# Side-chain swaps in a minibinder against CheD

The target was the probable chemoreceptor glutamine deamidase CheD from Bacteriovorax.

Target sequence: MNENILCLNIGELIVTGDDVVISTTLGSCVSVCLYSSSKKTVGIIHYALPCFLENSEEGDDLRYGDRAIPILIEEMVKATKEPVTGLKAKIVGGANCFIRDSKGGLDDIGERNIEMAKKILKQFRIEIVGEHTGGDVGRKVLYYGLEGRLQVASLTKLE

Starting minibinder: MSEEELLEAAKKAILENLKGKEFKANDGRKYRLLPNGKIEDEKGNKIKRLFISYEPITKKFYIVP

Structure prediction before any mutation:
């Protein structure tokens, strides 16, 4: 059986109506996976940080959840010609990779990435129908075109 | 030996080769595995954990933060 597999890297976005499998690998990063069943169209983004900072990192909008997720939604609407409310979402990733060593002292980027996805999807009234997030687990993800099916396997820890 | 056993052995060998060394992860950033097993980023911030992934298509291993 031949499958067409597309690799999705940090800061990349794919929207497709094709019968392909999209592969991505997540530590503290998060992917938001959108699906339109009526148009058999999927969209997925892989972002690393929750909030775009007003620094000089030009051209890296898709690395930030607060920028990347609205862009993904817009691209899905363009591709499907359907209202946002017809989309369903799955969220995956957000492992605890960074130290949170004191009360409010350090960054839990994984948790903040998850919270950003939920915040924006709620603002757009997109239903979250599946979630595989958080914990100390890295993830290898396959997201299937046409079906919007998400397959997740755990990664080996480096330790 | 099964393919899974070979992959796990390869991951352990990679871990041993990375000890005391700086390496680049799939986010493009550099990390360091200290001889005591602790992980730091290139600025010296402590990292709780990283992951290792194998990509069957390219037959390459990736370090994942």

All structures and binding effects described here were predicted by computation, and none was measured.

## Candidate 1: D27E

The loop swap D27E was predicted to be neutral. The binder's D27 had only grazed the target's I10 and R63, while E27 formed a hydrogen bond to R63 through its backbone. Keeping the negative charge on a longer side chain brought no evident advantage, and the swap was not kept.

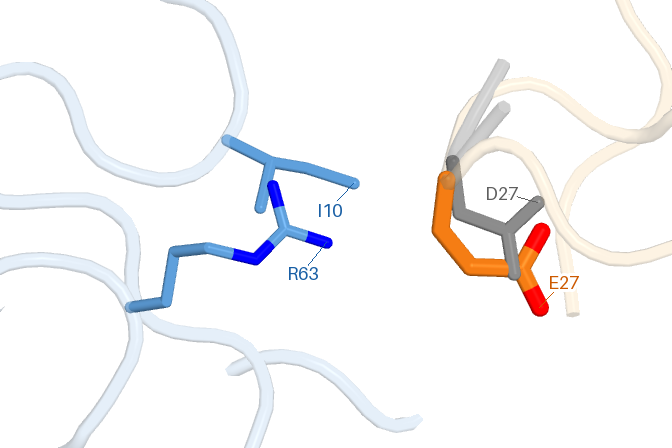
D27E beside target I10 and R63, with the old side chain in gray, the new one in orange and target residues in blue. These views use one predicted model apiece and draw its polar contacts as dashes; only those that persist from model to model count as bonds in the text.

## Candidate 2: L50F

With L50F, the binder ranked lower than the starting design. Its loop residue L50 had rested against the target's L158, with their backbones hydrogen-bonded, but the variant could not be placed reliably on the target. Phenylalanine is also hydrophobic, so its broad, rigid ring may have been the difficulty. Leucine stayed.

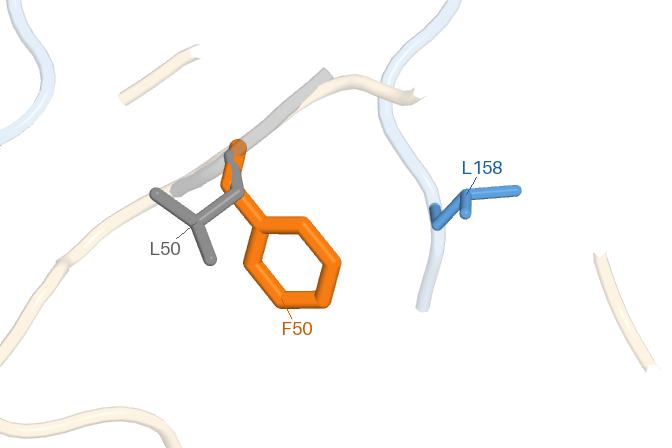
L50F next to target L158.

## Candidate 3: L15N

L15N, in the binder's first helix, was predicted to weaken binding and was dropped. Leucine had lain against the target's L158 and E159, whereas the polar asparagine found no lasting partner, probably because it suited that packing poorly.

The binder also shifted. Its K11 lost target T156 and its I47 lost target F98. Meanwhile its L33 reached target L158, and its R49 gained a salt bridge to target D136 and contact with target K157. These gains evidently did not compensate.

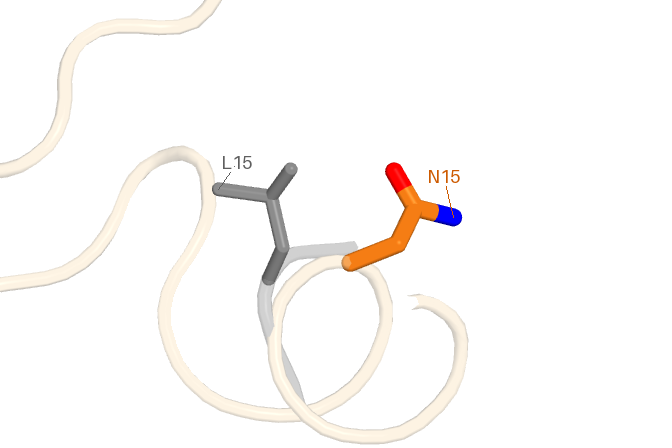
L15N, with the old binder overlaid on the new pose and no target residue near enough to draw.

## Candidate 4: K11L, L50F and I52N

Together, K11L, L50F and I52N ranked far lower than the start and were discarded. The binder's helix residue K11 had hydrogen-bonded to target T156, while its M-to-strand region had paired backbones with the target, L50 with L158 and I52 with T156. No dependable pose emerged. The drop exceeded that for L50F alone, suggesting a further cost from removing the lysine, making strand position 52 polar, or both.

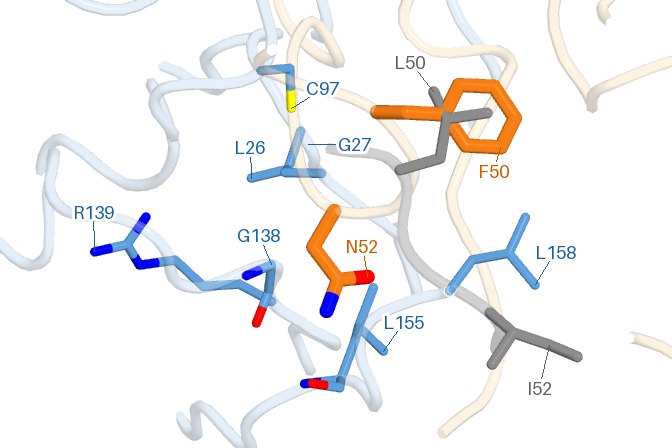
I52N and L50F overlaid on the earlier pose, among target residues including L26, C97, L155 and L158.

## Candidate 5: K48E

The charge reversal K48E was predicted to be deleterious, so lysine remained. In its loop, binder K48 had lain along the target's N96, F98 and I99 and shared a backbone hydrogen bond with C97. Glutamate is shorter as well as negative, and either difference could have mattered; the variant's placement was too uncertain to tell.

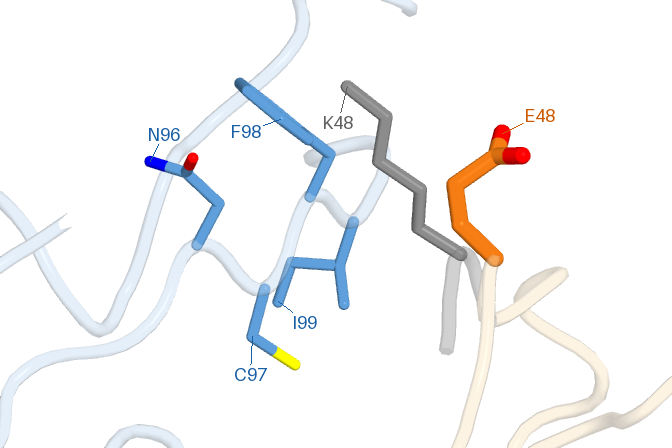
K48E beside target N96, C97, F98 and I99.

## Candidate 6: L15A, I47L and V64A

Combining L15A, I47L and V64A was predicted to be very harmful. Binder L15 had touched target L158 and E159, binder I47 had met target F98, and binder V64, on the last strand, had sat against target T25, L26 and L155. The alanines removed hydrophobic surface, a plausible reason why no convincing complex formed, but no swap could be singled out. None was kept.

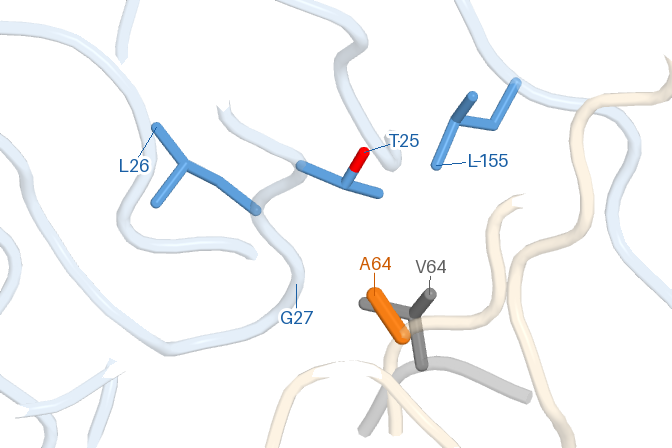
V64A facing target T25, L26, G27 and L155.

## Candidate 7: L50M

L50M ranked higher than the start and gave the best design so far. Binder M50 preserved both the backbone hydrogen bond and the packing with target L158, while binder V64 lost touch with target L26. These contacts did not explain the gain. Perhaps flexible, unbranched methionine fitted beside L158 better than either leucine or phenylalanine.

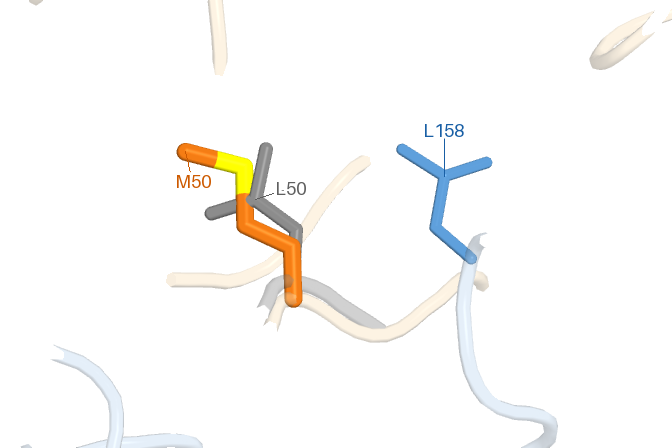
L50M next to target L158.

## Candidate 8: K46E, K48F and M50D

The loop swaps K46E, K48F and M50D were predicted to weaken binding greatly relative to the L50M design, which stayed in place. Binder K46 had only brushed target I99, but binder K48 had engaged target N96, C97 and I99, and M50 had covered target L158. The variant had no trustworthy pose. Putting a charged aspartate beside a leucine was one possible cause, and losing the lysines another.

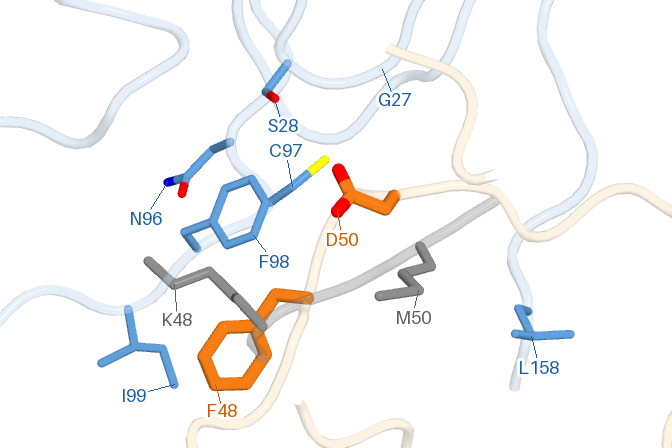
K48F and M50D overlaid on the earlier pose, near target residues including N96, C97, F98, I99 and L158.

## Candidate 9: K11H and I57V

Pairing K11H with I57V ranked far lower, and neither was retained. Binder K11 had touched and hydrogen-bonded to target T156, and the binder's loop residue I57 had leaned on target I5 and C7. Both replacements have less reach and may have fallen short of those partners, although the variant could not be positioned well enough to check.

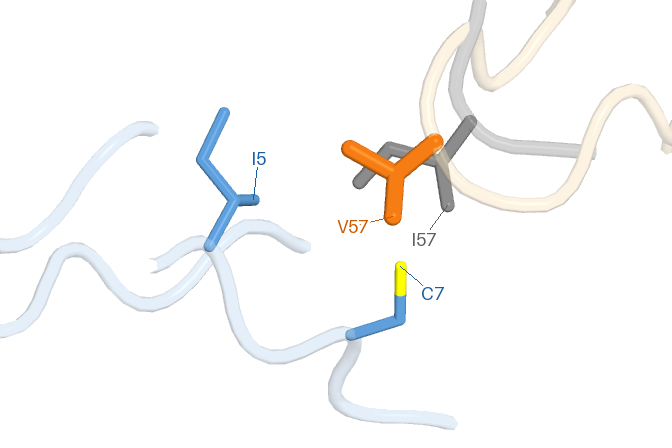
I57V beside target I5 and C7.

## Candidate 10: L15V

L15V was predicted to be harmless, but was not adopted. The smaller binder residue still met target L158, though no longer E159. Binder K11 lost its hydrogen bond to target T156, while binder V64 regained target L26 and binder P65 added a backbone hydrogen bond to target S28. Set beside L15N, this suggested that hydrophobic contact with L158 mattered more than the exact side chain.

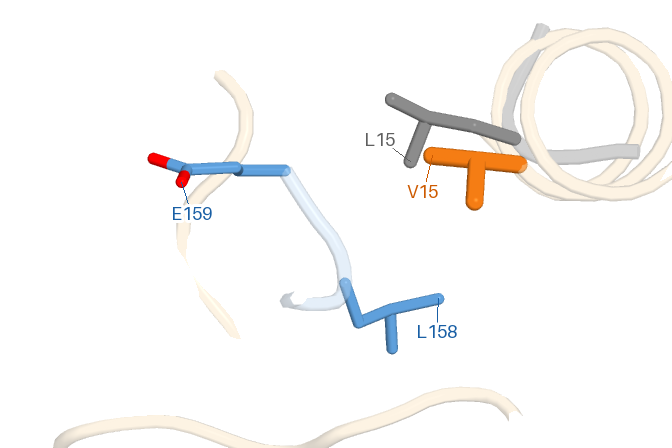
L15V near target L158 and E159.

## Candidate 11: R49Y, S53Y and E55F

The aromatic swaps R49Y, S53Y and E55F were predicted to be strongly deleterious and were set aside. The binder's loop residue R49 had contacted target N96, C97 and D136. On the binder's fourth strand, S53 had sat against target L155, and E55 had touched target C7 and formed a salt bridge with target K140. Phenylalanine cannot make that bridge, and the rings may have crowded the interface, but without a reliable pose the causes stayed unresolved.

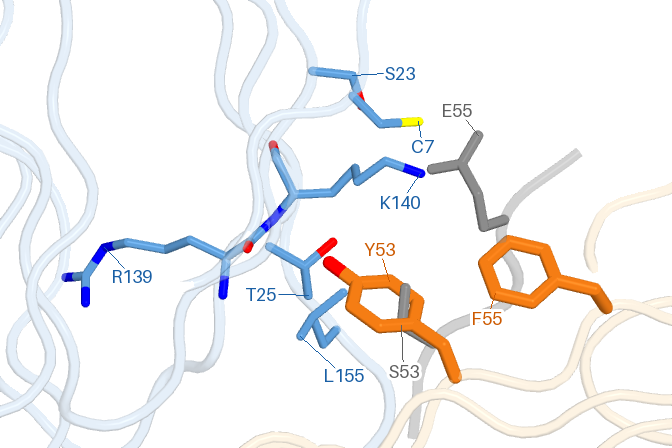
E55F and S53Y overlaid on the earlier pose, near target residues including C7, K140 and L155.

## Candidate 12: L7A, L15M and I52L

As a group, L7A, L15M and I52L were predicted to be beneficial, and they joined L50M in the best design so far. In the binder's helix, A7 skimmed target T156 where L7 had had no stable partner, and M15 maintained contact with target L158 and E159. On the strand, binder L52 kept the backbone bond to target T156, but its packing moved from T156 to L158.

Elsewhere, binder E3 gained a salt bridge to target K140, and binder R49 no longer sat near the similarly charged target K157. The binder's E8 and K11 lost their hydrogen bonds to T156. Better packing and charge pairing may have outweighed those losses, though no single swap could be credited.

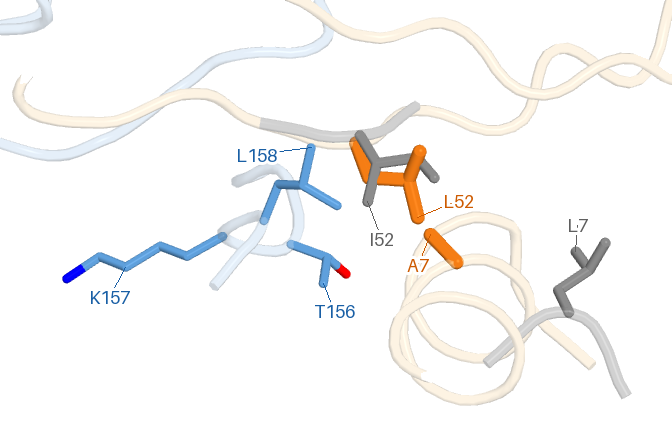
I52L and L7A beside target T156, K157 and L158.

## Candidate 13: L6I and N26Q

Adding L6I and N26Q was predicted to strengthen binding, and both were carried forward. Binder position 6, in the helix, had no persistent target contact with either side chain. In a loop, binder N26 had scarcely reached target I10 and T25, whereas Q26 settled against I10 and hydrogen-bonded to the T25 backbone. Glutamine's extra methylene offered a plausible explanation, but an indirect contribution from L6I could not be excluded.

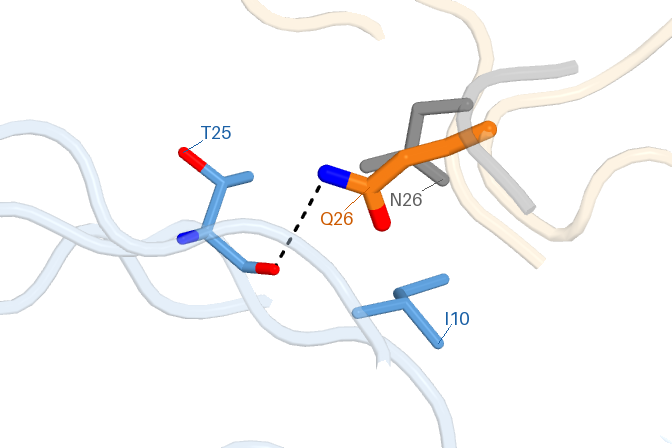
N26Q beside target I10 and T25.

## Candidate 14: E3S and I47M

With E3S and I47M, the binder ranked far lower than the best design so far, and both were dropped. Uncharged S3 lost the helix's salt bridge to target K140, and M47 did not hold the contact that isoleucine had made with target F98. Binder M15 also parted from target E159. Either swap, or both, could have driven the decline.

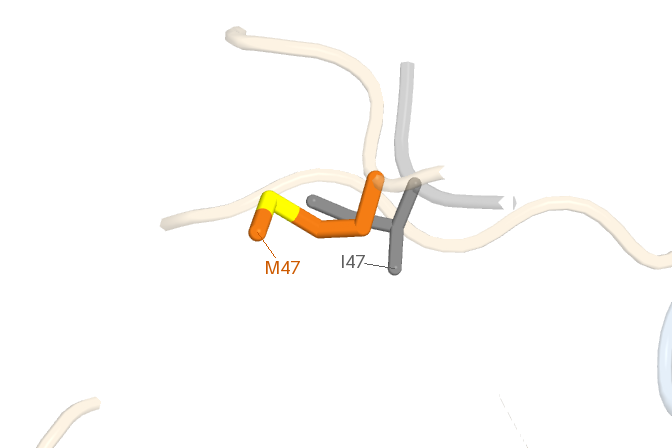
I47M, with the old binder overlaid on the new pose and no target residue near enough to draw.

## Candidate 15: I47W and S53L

I47W with S53L was predicted to be highly harmful and was not kept. Binder I47 had rested on target F98, and the small binder S53 on target L155. Both swaps added hydrophobic bulk, yet the variant found no credible placement. One or both sites may have lacked room, which would also fit the earlier candidate containing S53Y.

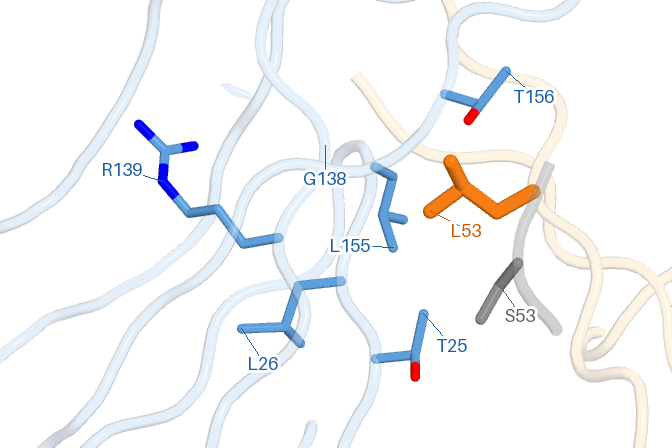
S53L overlaid on the earlier pose, among target T25, L26, G138, R139, L155 and T156.

## Candidate 16: R49Q

R49Q ranked about level with the best design so far, so arginine stayed. Like R49, binder Q49 hydrogen-bonded to the backbones of target N96 and C97 and lay against target D136. It added a hydrogen bond to D136, and binder K48 gained a salt bridge to the same residue. The charge at position 49 thus seemed dispensable, perhaps because its neighbor compensated.

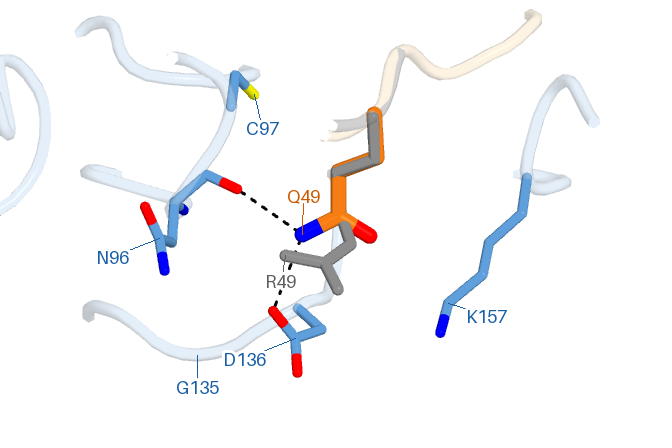
R49Q among target N96, C97, G135, D136 and K157.

## The final design and what the predictions favored

Candidate 13 was the best overall. It carried L6I, L7A, L15M, N26Q, L50M and I52L, ranked far higher than the start, and had a confidently predicted interface.

Final sequence: MSEEEIAEAAKKAIMENLKGKEFKAQDGRKYRLLPNGKIEDEKGNKIKRMFLSYEPITKKFYIVP

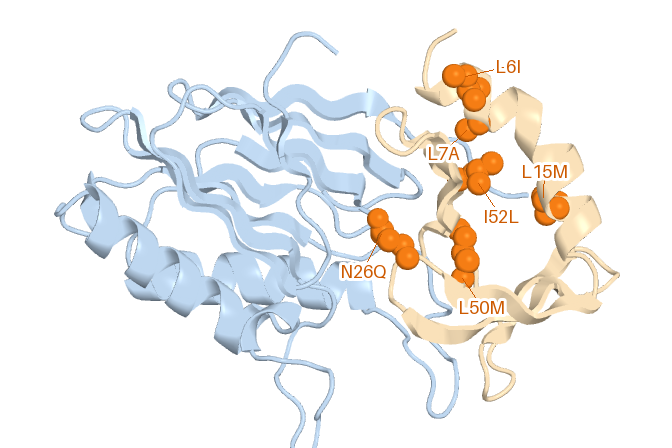
The whole final complex, with the target in pale blue, the binder in pale orange and side chains that differ from the start as orange spheres.

The predictions favored an interface built around binder positions 47 to 53, whose backbone paired with target C97, T156 and L158. At its center, binder F51 nestled among target residues including G27, A95, V137 and L155, although it was never swapped. Near target L158, aliphatic binder side chains fared best: methionine at 50, leucine, valine or methionine at 15, and leucine or isoleucine at 52.

Around this center, the favored binder had lysine at 48 and a long polar side chain, arginine or glutamine, at 49. Less certainly, since they were tested only in combination, it kept E3 and E55 for target K140, K11 for target T156, Q26 for target I10 and T25, and a small residue at 53. The same caution applied to its branched hydrophobic residues I47, I57 and V64, which met target F98, I5 and L155 respectively.

The predictions disfavored asparagine at binder position 15, glutamate at 48 and phenylalanine at 50. They also argued against combinations that trimmed hydrophobic contacts, put polar residues at 50 or 52, enlarged 53, or removed an acidic partner of target K140.